# Side-chain replacements in a minibinder against a Massilia DUF6973 protein

The target is a DUF6973 domain-containing protein from Massilia.

Target sequence: MTTTYAELFQKLTASEKIHLALFPEQAAVIKRSAQRALLESELRFPGSRRNTPGDAFRHCFWSALLARDIGYASALRYTNAHEAFPDNPPDEKAMDLHNNAVGLSIGRYGGPNQILILRCVDALRTGRLKIIER

Starting binder: VSFFDDSDEDDEEIQRLRRRFERRRGDDGGTAEIIREFARENNIEVTDDDVRFLVSLSPDTVANALSLLRAFWSRDPRAFFRAIGALVLVI

Modelled complex:
């Protein structure tokens, strides 16, 4: 528990920083939604790592929460910004953008957290989310 | 009052930036170049998508956003969170 906000800020992509400067009122919601998506992913997929089903669910659900809570346009812009970091392997970036898009479509029409979770789980179970083998 | 001189220069620089954007209103290419120049001078990384979005905004909005970015790129996250009013929500 030694991570400071200085350390968190330095981990944001340049595009994320620009978004937060333009829409500062969204910062708390973006942070809380990321924390909630991580929590729900860990509960359902303990010990999950990058490029796993748990990670696909996390991207889907985070994007769904954002689309619901800050609107589709801002959510699309921010999730694109999140993936725009240096050295993001192109196939992993494409996977994450795909899973974000599924989540955005789920969340854009609203609904309580439990419904969004169930729809992201269903997307995972029915093969709508992309997962790269190893 | 020497301790406040840097703050006054920053405000004047931002007002000059706002005036440059206003003179270029409707000139997307010229506005984009001003944004890229500011980013280079302040060691701020921007993508082509970022620049296109910033060009679509009003001069006041862009100048305010660039002012916040300059402050935060200096690695002073308390200034960032204080400026966006998120300090209460993140503690």
């Amino acid at each position: 528990m030694t991570t400071t906000y200085a350390e968190l800020f330095q981990k944001l992509t340049a595009s994320e920083k620009i978004h937060l400067a333009l829409f500062p009122e969204q910062a708390a919601v973006i942070k809380r939604s990321a924390q909630r998506a991580l929590l729900e992913s860990e509960l359902r997929f303990p010990g999950s790592r990058r490029n796993t089903p748990g990670d696909a669910f996390r991207h889907c659900f985070w994007s769904a929460l954002l689309a619901r809570d800050i609107g589709y346009a801002s959510a699309l812009r921010y999730t694109n910004a999140h993936e725009a970091f240096p050295d993001n392997p192109p196939d992993e970036k494409a996977m994450d953008l795909h899973n974000n898009a599924v989540g955005l479509s789920i969340g854009r029409y609203g609904g309580p957290n439990q419904i969004l979770i169930l729809r992201c789980v269903d997307a995972l179970r029915t093969g709508r989310l992309k997962i790269i083998e190893r | 009052v020497s301790f406040f001189d840097d703050s006054d220069e920053d405000d004047e620089e931002i007002q000059r930036l706002r005036r440059r954007f206003e003179r270029r209103r409707g000139d997307d290419g010229g506005t984009a170049e001003i944004i890229r120049e500011f980013a280079r001078e302040n060691n701020i990384e921007v993508t082509d998508d970022d620049v296109r979005f910033l060009v679509s905004l009003s001069p006041d909005t862009v100048a305010n956003a660039l002012s916040l970015l300059r402050a935060f790129w200096s690695r002073d996250p308390r200034a960032f969170f204080r400026a966006i009013g998120a300090l209460v929500l993140v503690i």

All structures and outcomes are computed rather than measured, with each effect judged by comparing predicted interfaces.

## L68I, F80L and V90N

The mutant with binder replacements L68I, F80L and V90N is predicted to bind far more weakly than the starting design, which stays the baseline. Originally, L68 meets target A21, F80 lies against target F9 and L20, and V90 touches target K31. The mutant cannot be placed reliably, leaving the cause unresolved.

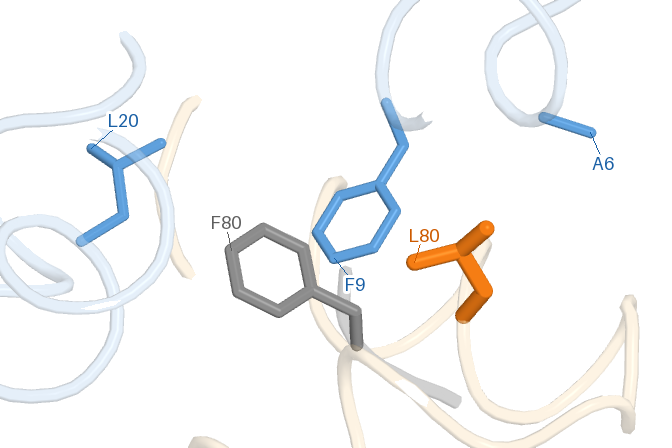
F80L near target A6, F9 and L20, overlaid on the earlier pose, with the old side chain gray, the new one orange and target residues blue. Here and below, any dashes link polar atoms that lie close in one sampled model; the discussion ignores those that don't recur across predictions.

## D60E, I84F and V90H

Together, D60E, I84F and V90H score far below the baseline. Binder D60 has no stable contact to lose, whereas I84 and V90 rest against target P24 and K31. Larger rings might fit poorly there, but the mutant's pose is too uncertain to tell.

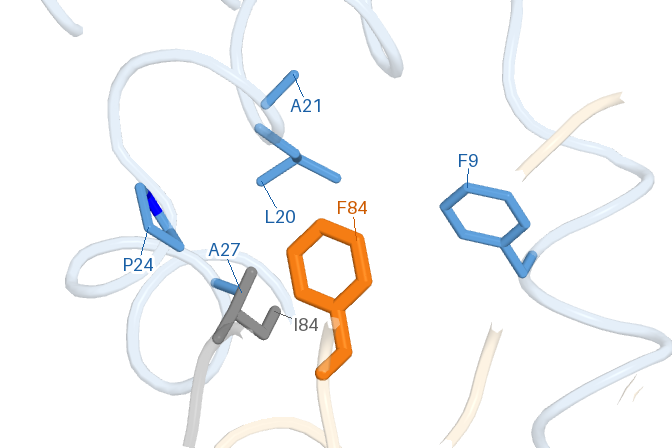
I84F with target F9, L20, A21, P24 and A27.

## I84F and I91V

I84F with I91V is predicted to impair binding severely. Where isoleucine sits against target P24, phenylalanine only grazes target L20 and P24, and V91 gives up a faint contact with target Y5. The binder shifts, and its P77 leaves target A6. The ring apparently finds no snug site in this setting.

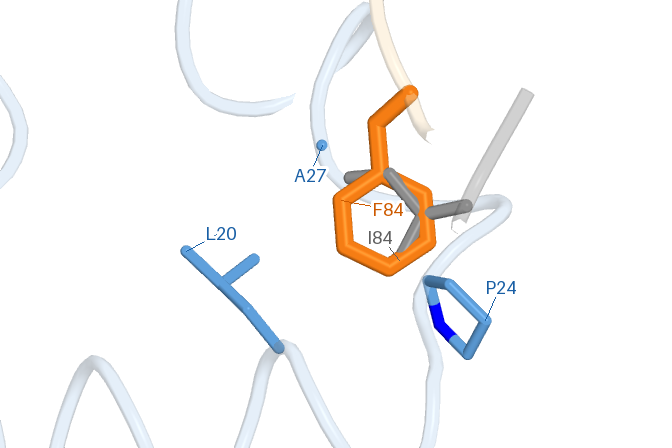
I84F beside target L20, P24 and A27.

## A65Y and L68M

Combining A65Y and L68M gives a mutant that scores far below the baseline. Both original residues, in binder helix 4, touch target A21, and A65 also meets target L22. Tyrosine may be too bulky for so close an approach, although no dependable pose is available to confirm this.

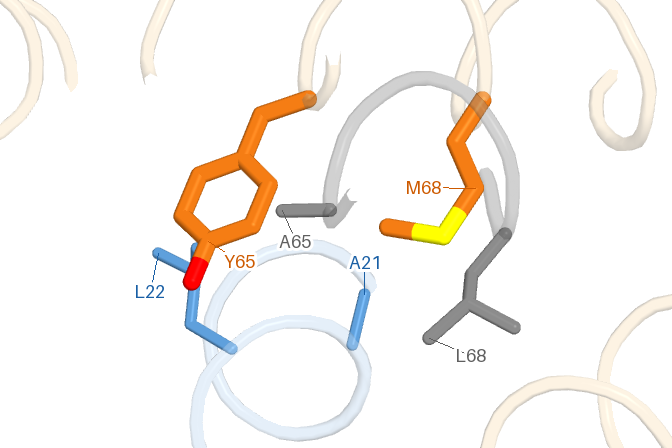
A65Y and L68M near target A21 and L22.

## A65S and L69I

With A65S and L69I, the binder is predicted to bind more weakly. Serine loses target A21 and only brushes target L22, while isoleucine keeps target I18 but loses target K17 and A21. Binder L54 and L57 also leave target L22, and the salt bridge from binder D50 to target R77 breaks. Added polarity and altered branching may together loosen this hydrophobic patch.

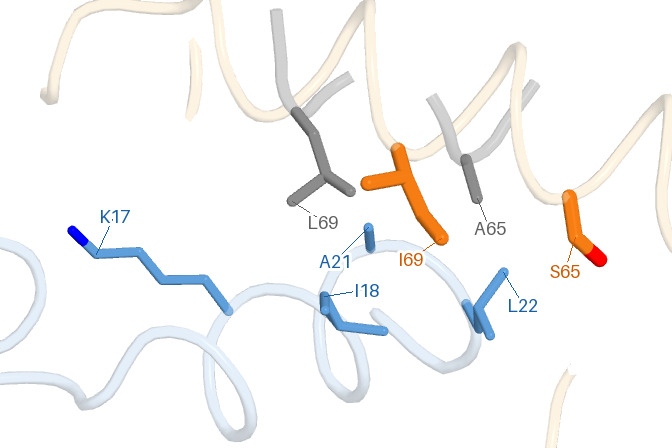
L69I and A65S with target K17, I18, A21 and L22.

## F80G, I84R and V90I

The F80G, I84R and V90I mutant scores far below the baseline and has no reliable pose. Glycine removes the ring covering target F9 and L20 and tends to destabilize helices, while arginine introduces charge beside target P24. Either could contribute, as could the change next to target K31.

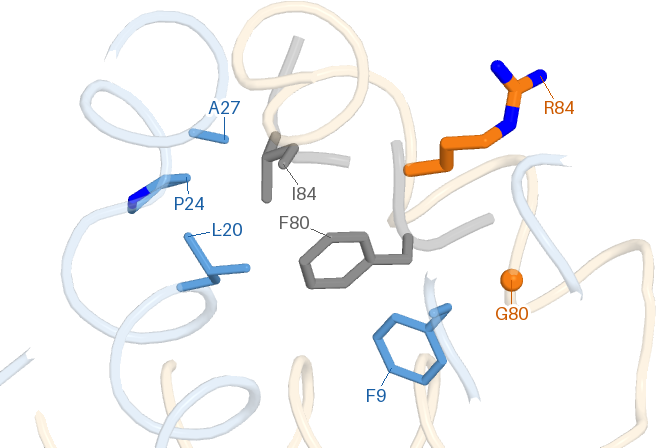
I84R and F80G overlaid on the earlier pose, near target F9, L20, P24 and A27.

## D49E, L57M and F80L

D49E, L57M and F80L are jointly predicted to improve binding, and this mutant becomes the baseline. Methionine extends position 57's reach from target L22 to target F23 as well. L80 keeps target F9 and trades target L20 for A6, while position 49 still has no steady partner.

The pose shifts: binder F72 gains target A21 and binder L87 gains target P24 and A27, although contacts with target Y5, A6 and K17 are lost elsewhere. The benefit may come from this reseating rather than from any one side chain.

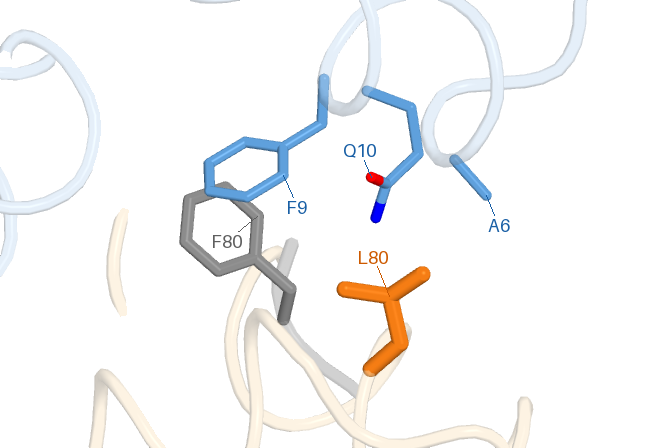
F80L with target A6, F9 and Q10, the old binder superposed on the new pose.

## E45D, F81M and I84L

E45D, F81M and I84L leave predicted binding essentially unchanged, so the baseline stands. The shorter D45 loosens its contact with target A14, position 81 moves from target A6 to T2, and position 84 keeps target F9 while exchanging target Y5 for A6. These trades seem to balance.

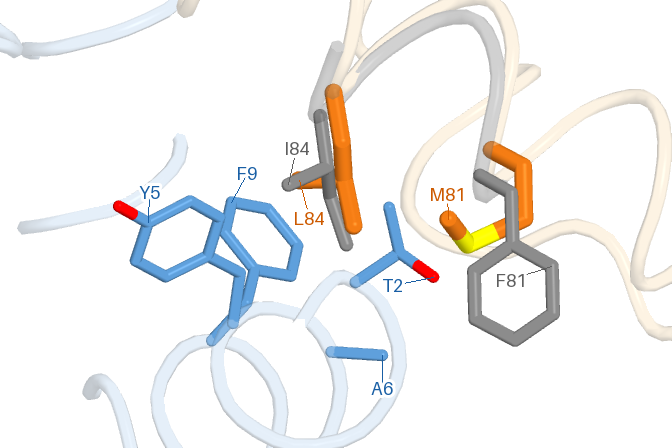
I84L and F81M with target T2, Y5, A6 and F9.

## M57A, A65Y and I91L

Introducing M57A, A65Y and I91L is predicted to impair binding greatly. Alanine probably cannot span target L22 and F23 as methionine does, tyrosine again adds bulk beside target A21 and L22, and I91L alters the residue touching target A28. Without a trustworthy pose, their effects remain conjectural.

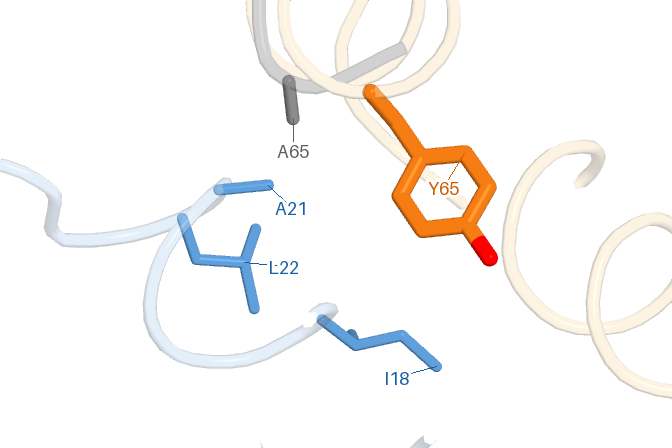
A65Y near target I18, A21 and L22.

## W73F, L80W and V88L

The W73F, L80W and V88L mutant scores above the baseline and replaces it. F73 retains target A14 and K17 and adds target I18. The broad W80 ring covers target Q10 as well as A6 and F9, and L88 reaches target A27 where valine had no steady contact.

Binder I44 and F72 gain target I18 and L20, respectively, and binder E49 forms a salt bridge with target R77, although binder A65 eases away from target A21. Wider nonpolar coverage plausibly explains the gain, but no replacement is isolated.

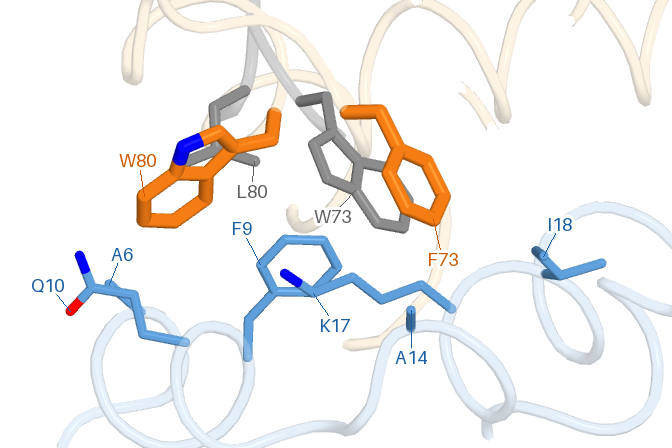
W73F and L80W with target A6, F9, Q10, A14, K17 and I18.

## I44L, A65G and L68I

The binder carrying I44L, A65G and L68I is predicted to bind much more weakly. Position 44 moves from target I18 to A14, position 65 remains marginal, and I68 keeps target A21 but loses P24. In the shifted pose, binder F72 leaves target K17 and L20, and the E49 salt bridge opens. New contacts, including a hydrogen bond from binder D50 to target S15, apparently do not compensate.

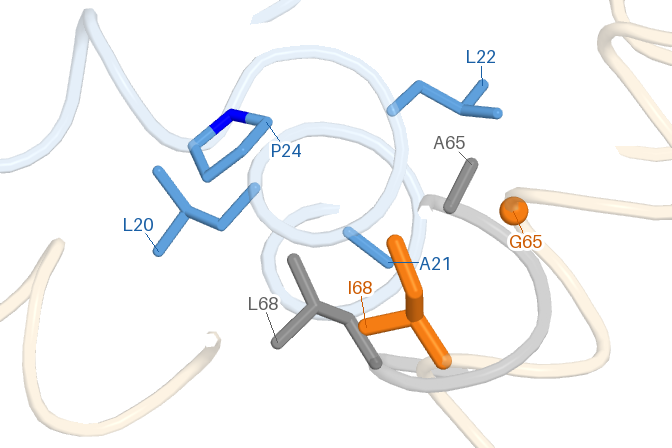
L68I and A65G with target L20, A21, L22 and P24.

## I44S and F81P

I44S plus F81P scores far below the baseline. Serine gives up target I18 and merely skims target A14, while proline loses target A6 and may distort binder helix 5. Despite gains at target A21 and K17, binder L68 leaves target P24, binder F72 leaves target L20 and the E49 salt bridge disappears.

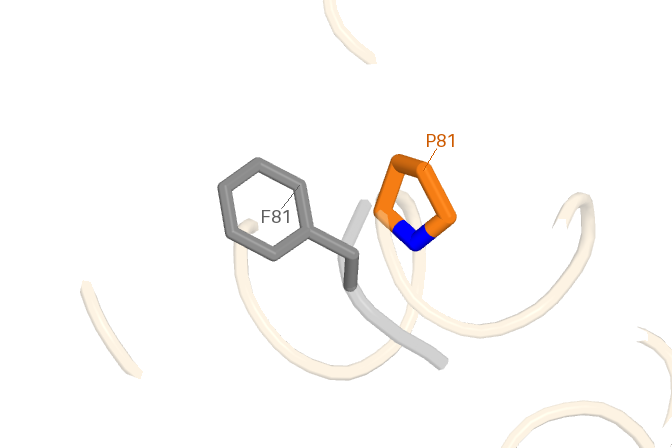
F81P, with the old binder superposed on the new pose and no target residue near enough to draw.

## W80V and L89D

Predicted binding is far weaker with W80V and L89D. Valine retains only a light touch on target Q10, leaving target A6 and F9, and aspartate loses a faint contact with target Y5. Binder I44, E49 and L68 also lose partners. The small, branched valine probably cannot cover the surface that tryptophan does, though the added charge may matter too.

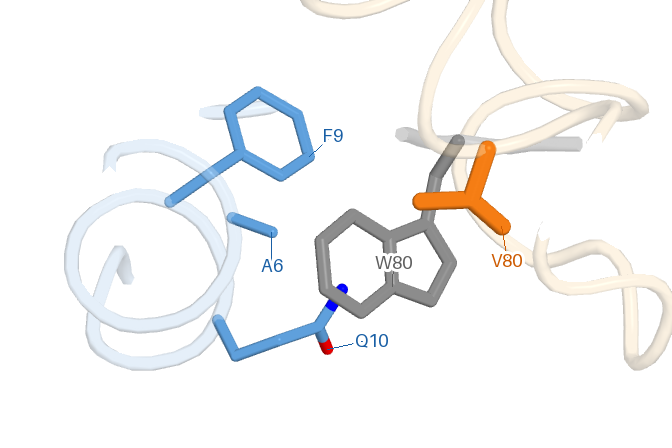
W80V with target A6, F9 and Q10.

## F72M, L88M and L89V

F72M, L88M and L89V are predicted to impair binding sharply. M72 keeps target K17 and A21 but loses target F9 and L20, suggesting that a flexible chain fills this site less well than a ring. M88 loses target A27, V89 makes no steady contact, and binder I44 and F73 both leave target I18.

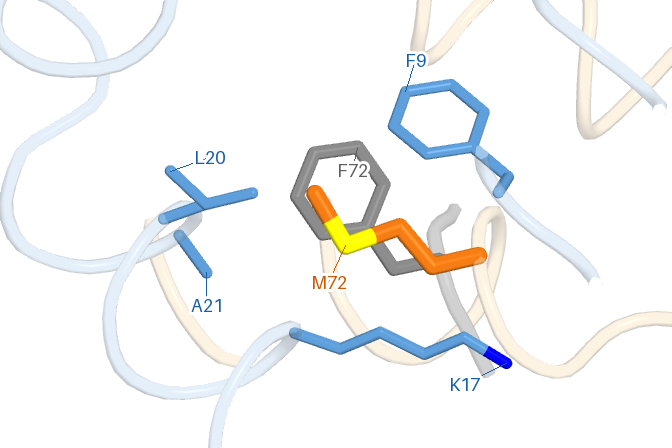
F72M with target F9, K17, L20 and A21.

## L68R, F72Y and I84S

With L68R, F72Y and I84S, the mutant scores below the baseline. Tyrosine preserves the contacts of F72, and arginine keeps target A21 and P24 while adding a hydrogen bond to the A21 backbone. Serine, however, loses target F9. The pose shifts, costing contacts with target I18 and the E49 salt bridge; these losses seem to outweigh the gains.

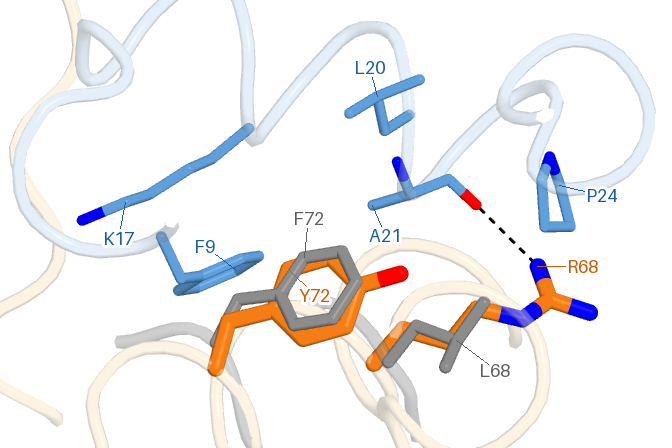
F72Y and L68R with target F9, K17, L20, A21 and P24.

## N64L and A65V

The pair N64L and A65V is predicted to bind far more weakly. In the baseline, N64 only grazes target P24, and A65 lightly touches target A21 and L22. Greater bulk might crowd this spot, but the mutant's placement is too uncertain to show it.

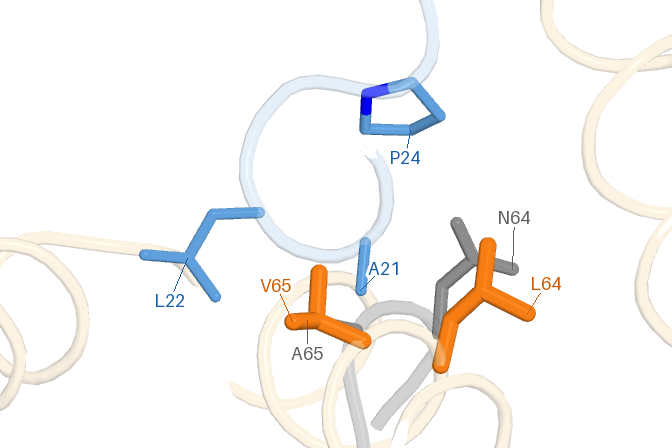
A65V and N64L overlaid on the earlier pose, near target A21, L22 and P24.

## I84F and I91V in the updated background

On the current baseline, I84F and I91V are predicted to improve binding, and both are carried forward. Where isoleucine meets only target F9, phenylalanine nestles among target Y5, L8, F9 and L12. V91 settles against target A28, replacing glancing contacts with target Y5, K31 and R32.

The same pair scores far below the starting design when introduced there. The intervening replacements have moved position 84 from target P24 toward F9, which likely gives the ring a hydrophobic site to fill.

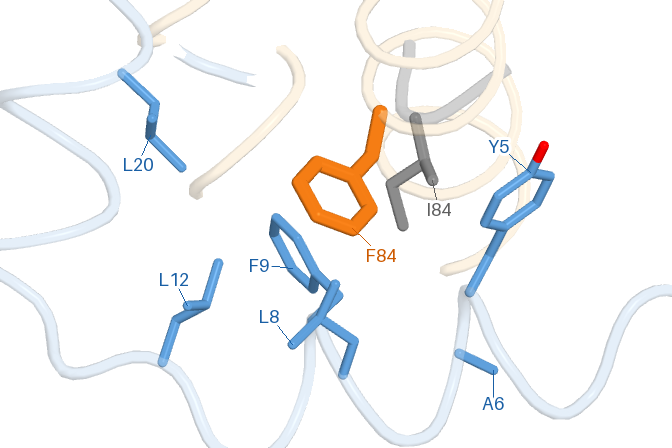
I84F with target Y5, A6, L8, F9, L12 and L20.

## E49P, F72G and F73W

The combination of E49P, F72G and F73W scores far below the baseline. Proline forfeits the salt bridge to target R77, and glycine abandons target F9, K17, L20 and A21. The binder shifts, with W73 facing target Y5, A6 and F9 instead of A14, K17 and I18. Losing the central F72 ring may permit this rearrangement.

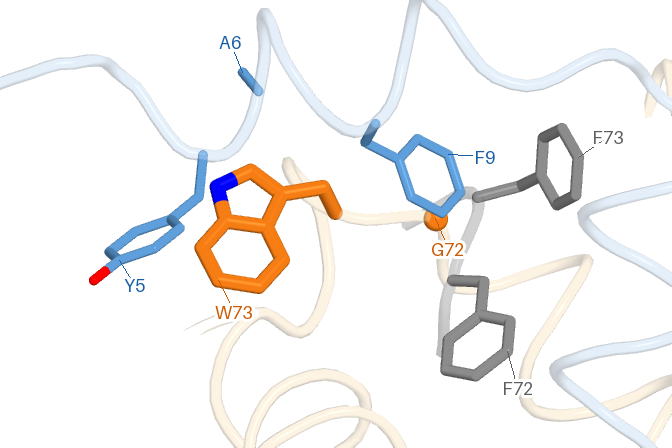
F73W and F72G near target Y5, A6 and F9, the old binder superposed on the new pose.

## A65S, L68I and P77Y

A65S, L68I and P77Y are predicted to impair binding heavily, and the baseline is retained. Of the original residues, only L68 makes firm contact, with target A21 and P24. A65 is marginal and binder P77 has no steady partner. The mutant yields no credible pose, so contacts cannot explain the loss.

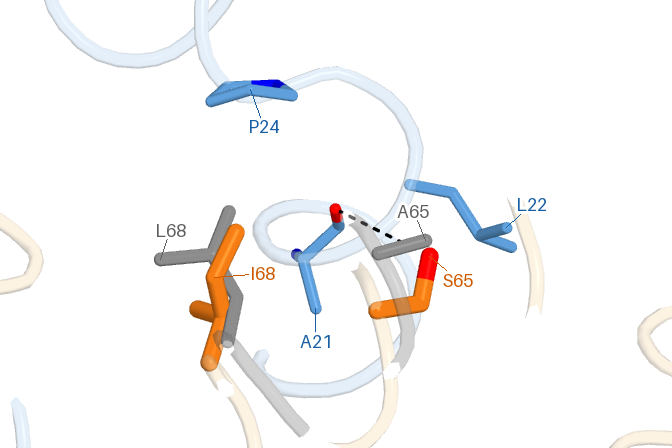
L68I and A65S near target A21, L22 and P24.

## What the predictions favor for this target

The best design carries D49E, L57M, W73F, F80W, I84F, V88L and I91V. It scores far above the start and has a confidently modelled interface.

Final binder: VSFFDDSDEDDEEIQRLRRRFERRRGDDGGTAEIIREFARENNIEVTDEDVRFLVSMSPDTVANALSLLRAFFSRDPRAWFRAFGALLLVV

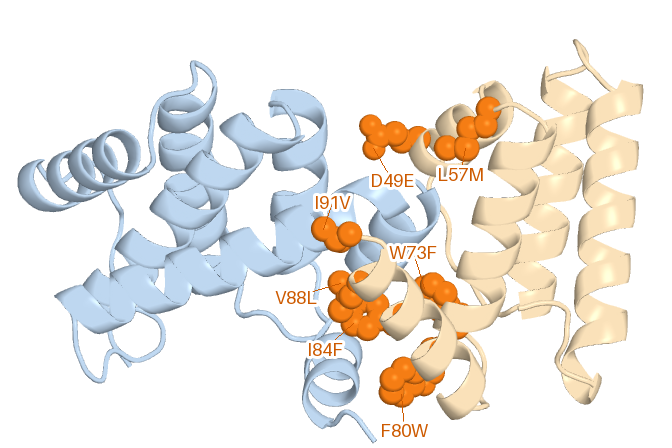
The final complex, with the target pale blue, the binder pale orange and side chains that differ from the start as orange spheres.

The predictions favor a broad hydrophobic face built around aromatic rings. Binder F72 spans target F9, K17, L20 and A21, and F73 covers target A14, K17 and I18. W80 lies over target A6, F9 and Q10, while F84 fills the site at target Y5, L8, F9 and L12, a fit seen only after the pose has shifted.

Nonpolar side chains complete the surface: binder I44 and L69 at target I18; F53, L54 and M57 at target L22; L68 and L87 at target P24; and L88 and V91 at target A27 and A28. Acidic residues at binder positions 49 and 50 pair with target R77.

The predictions disfavor losing the ring at binder position 72, small side chains at 80, polar ones at 84 and proline at 49 or 81. Alanine at 65 and leucine at 68 are best retained, since every mutant altering either scores below its baseline. All replacements are tested in groups, so these preferences are inferences that depend on the surrounding sequence.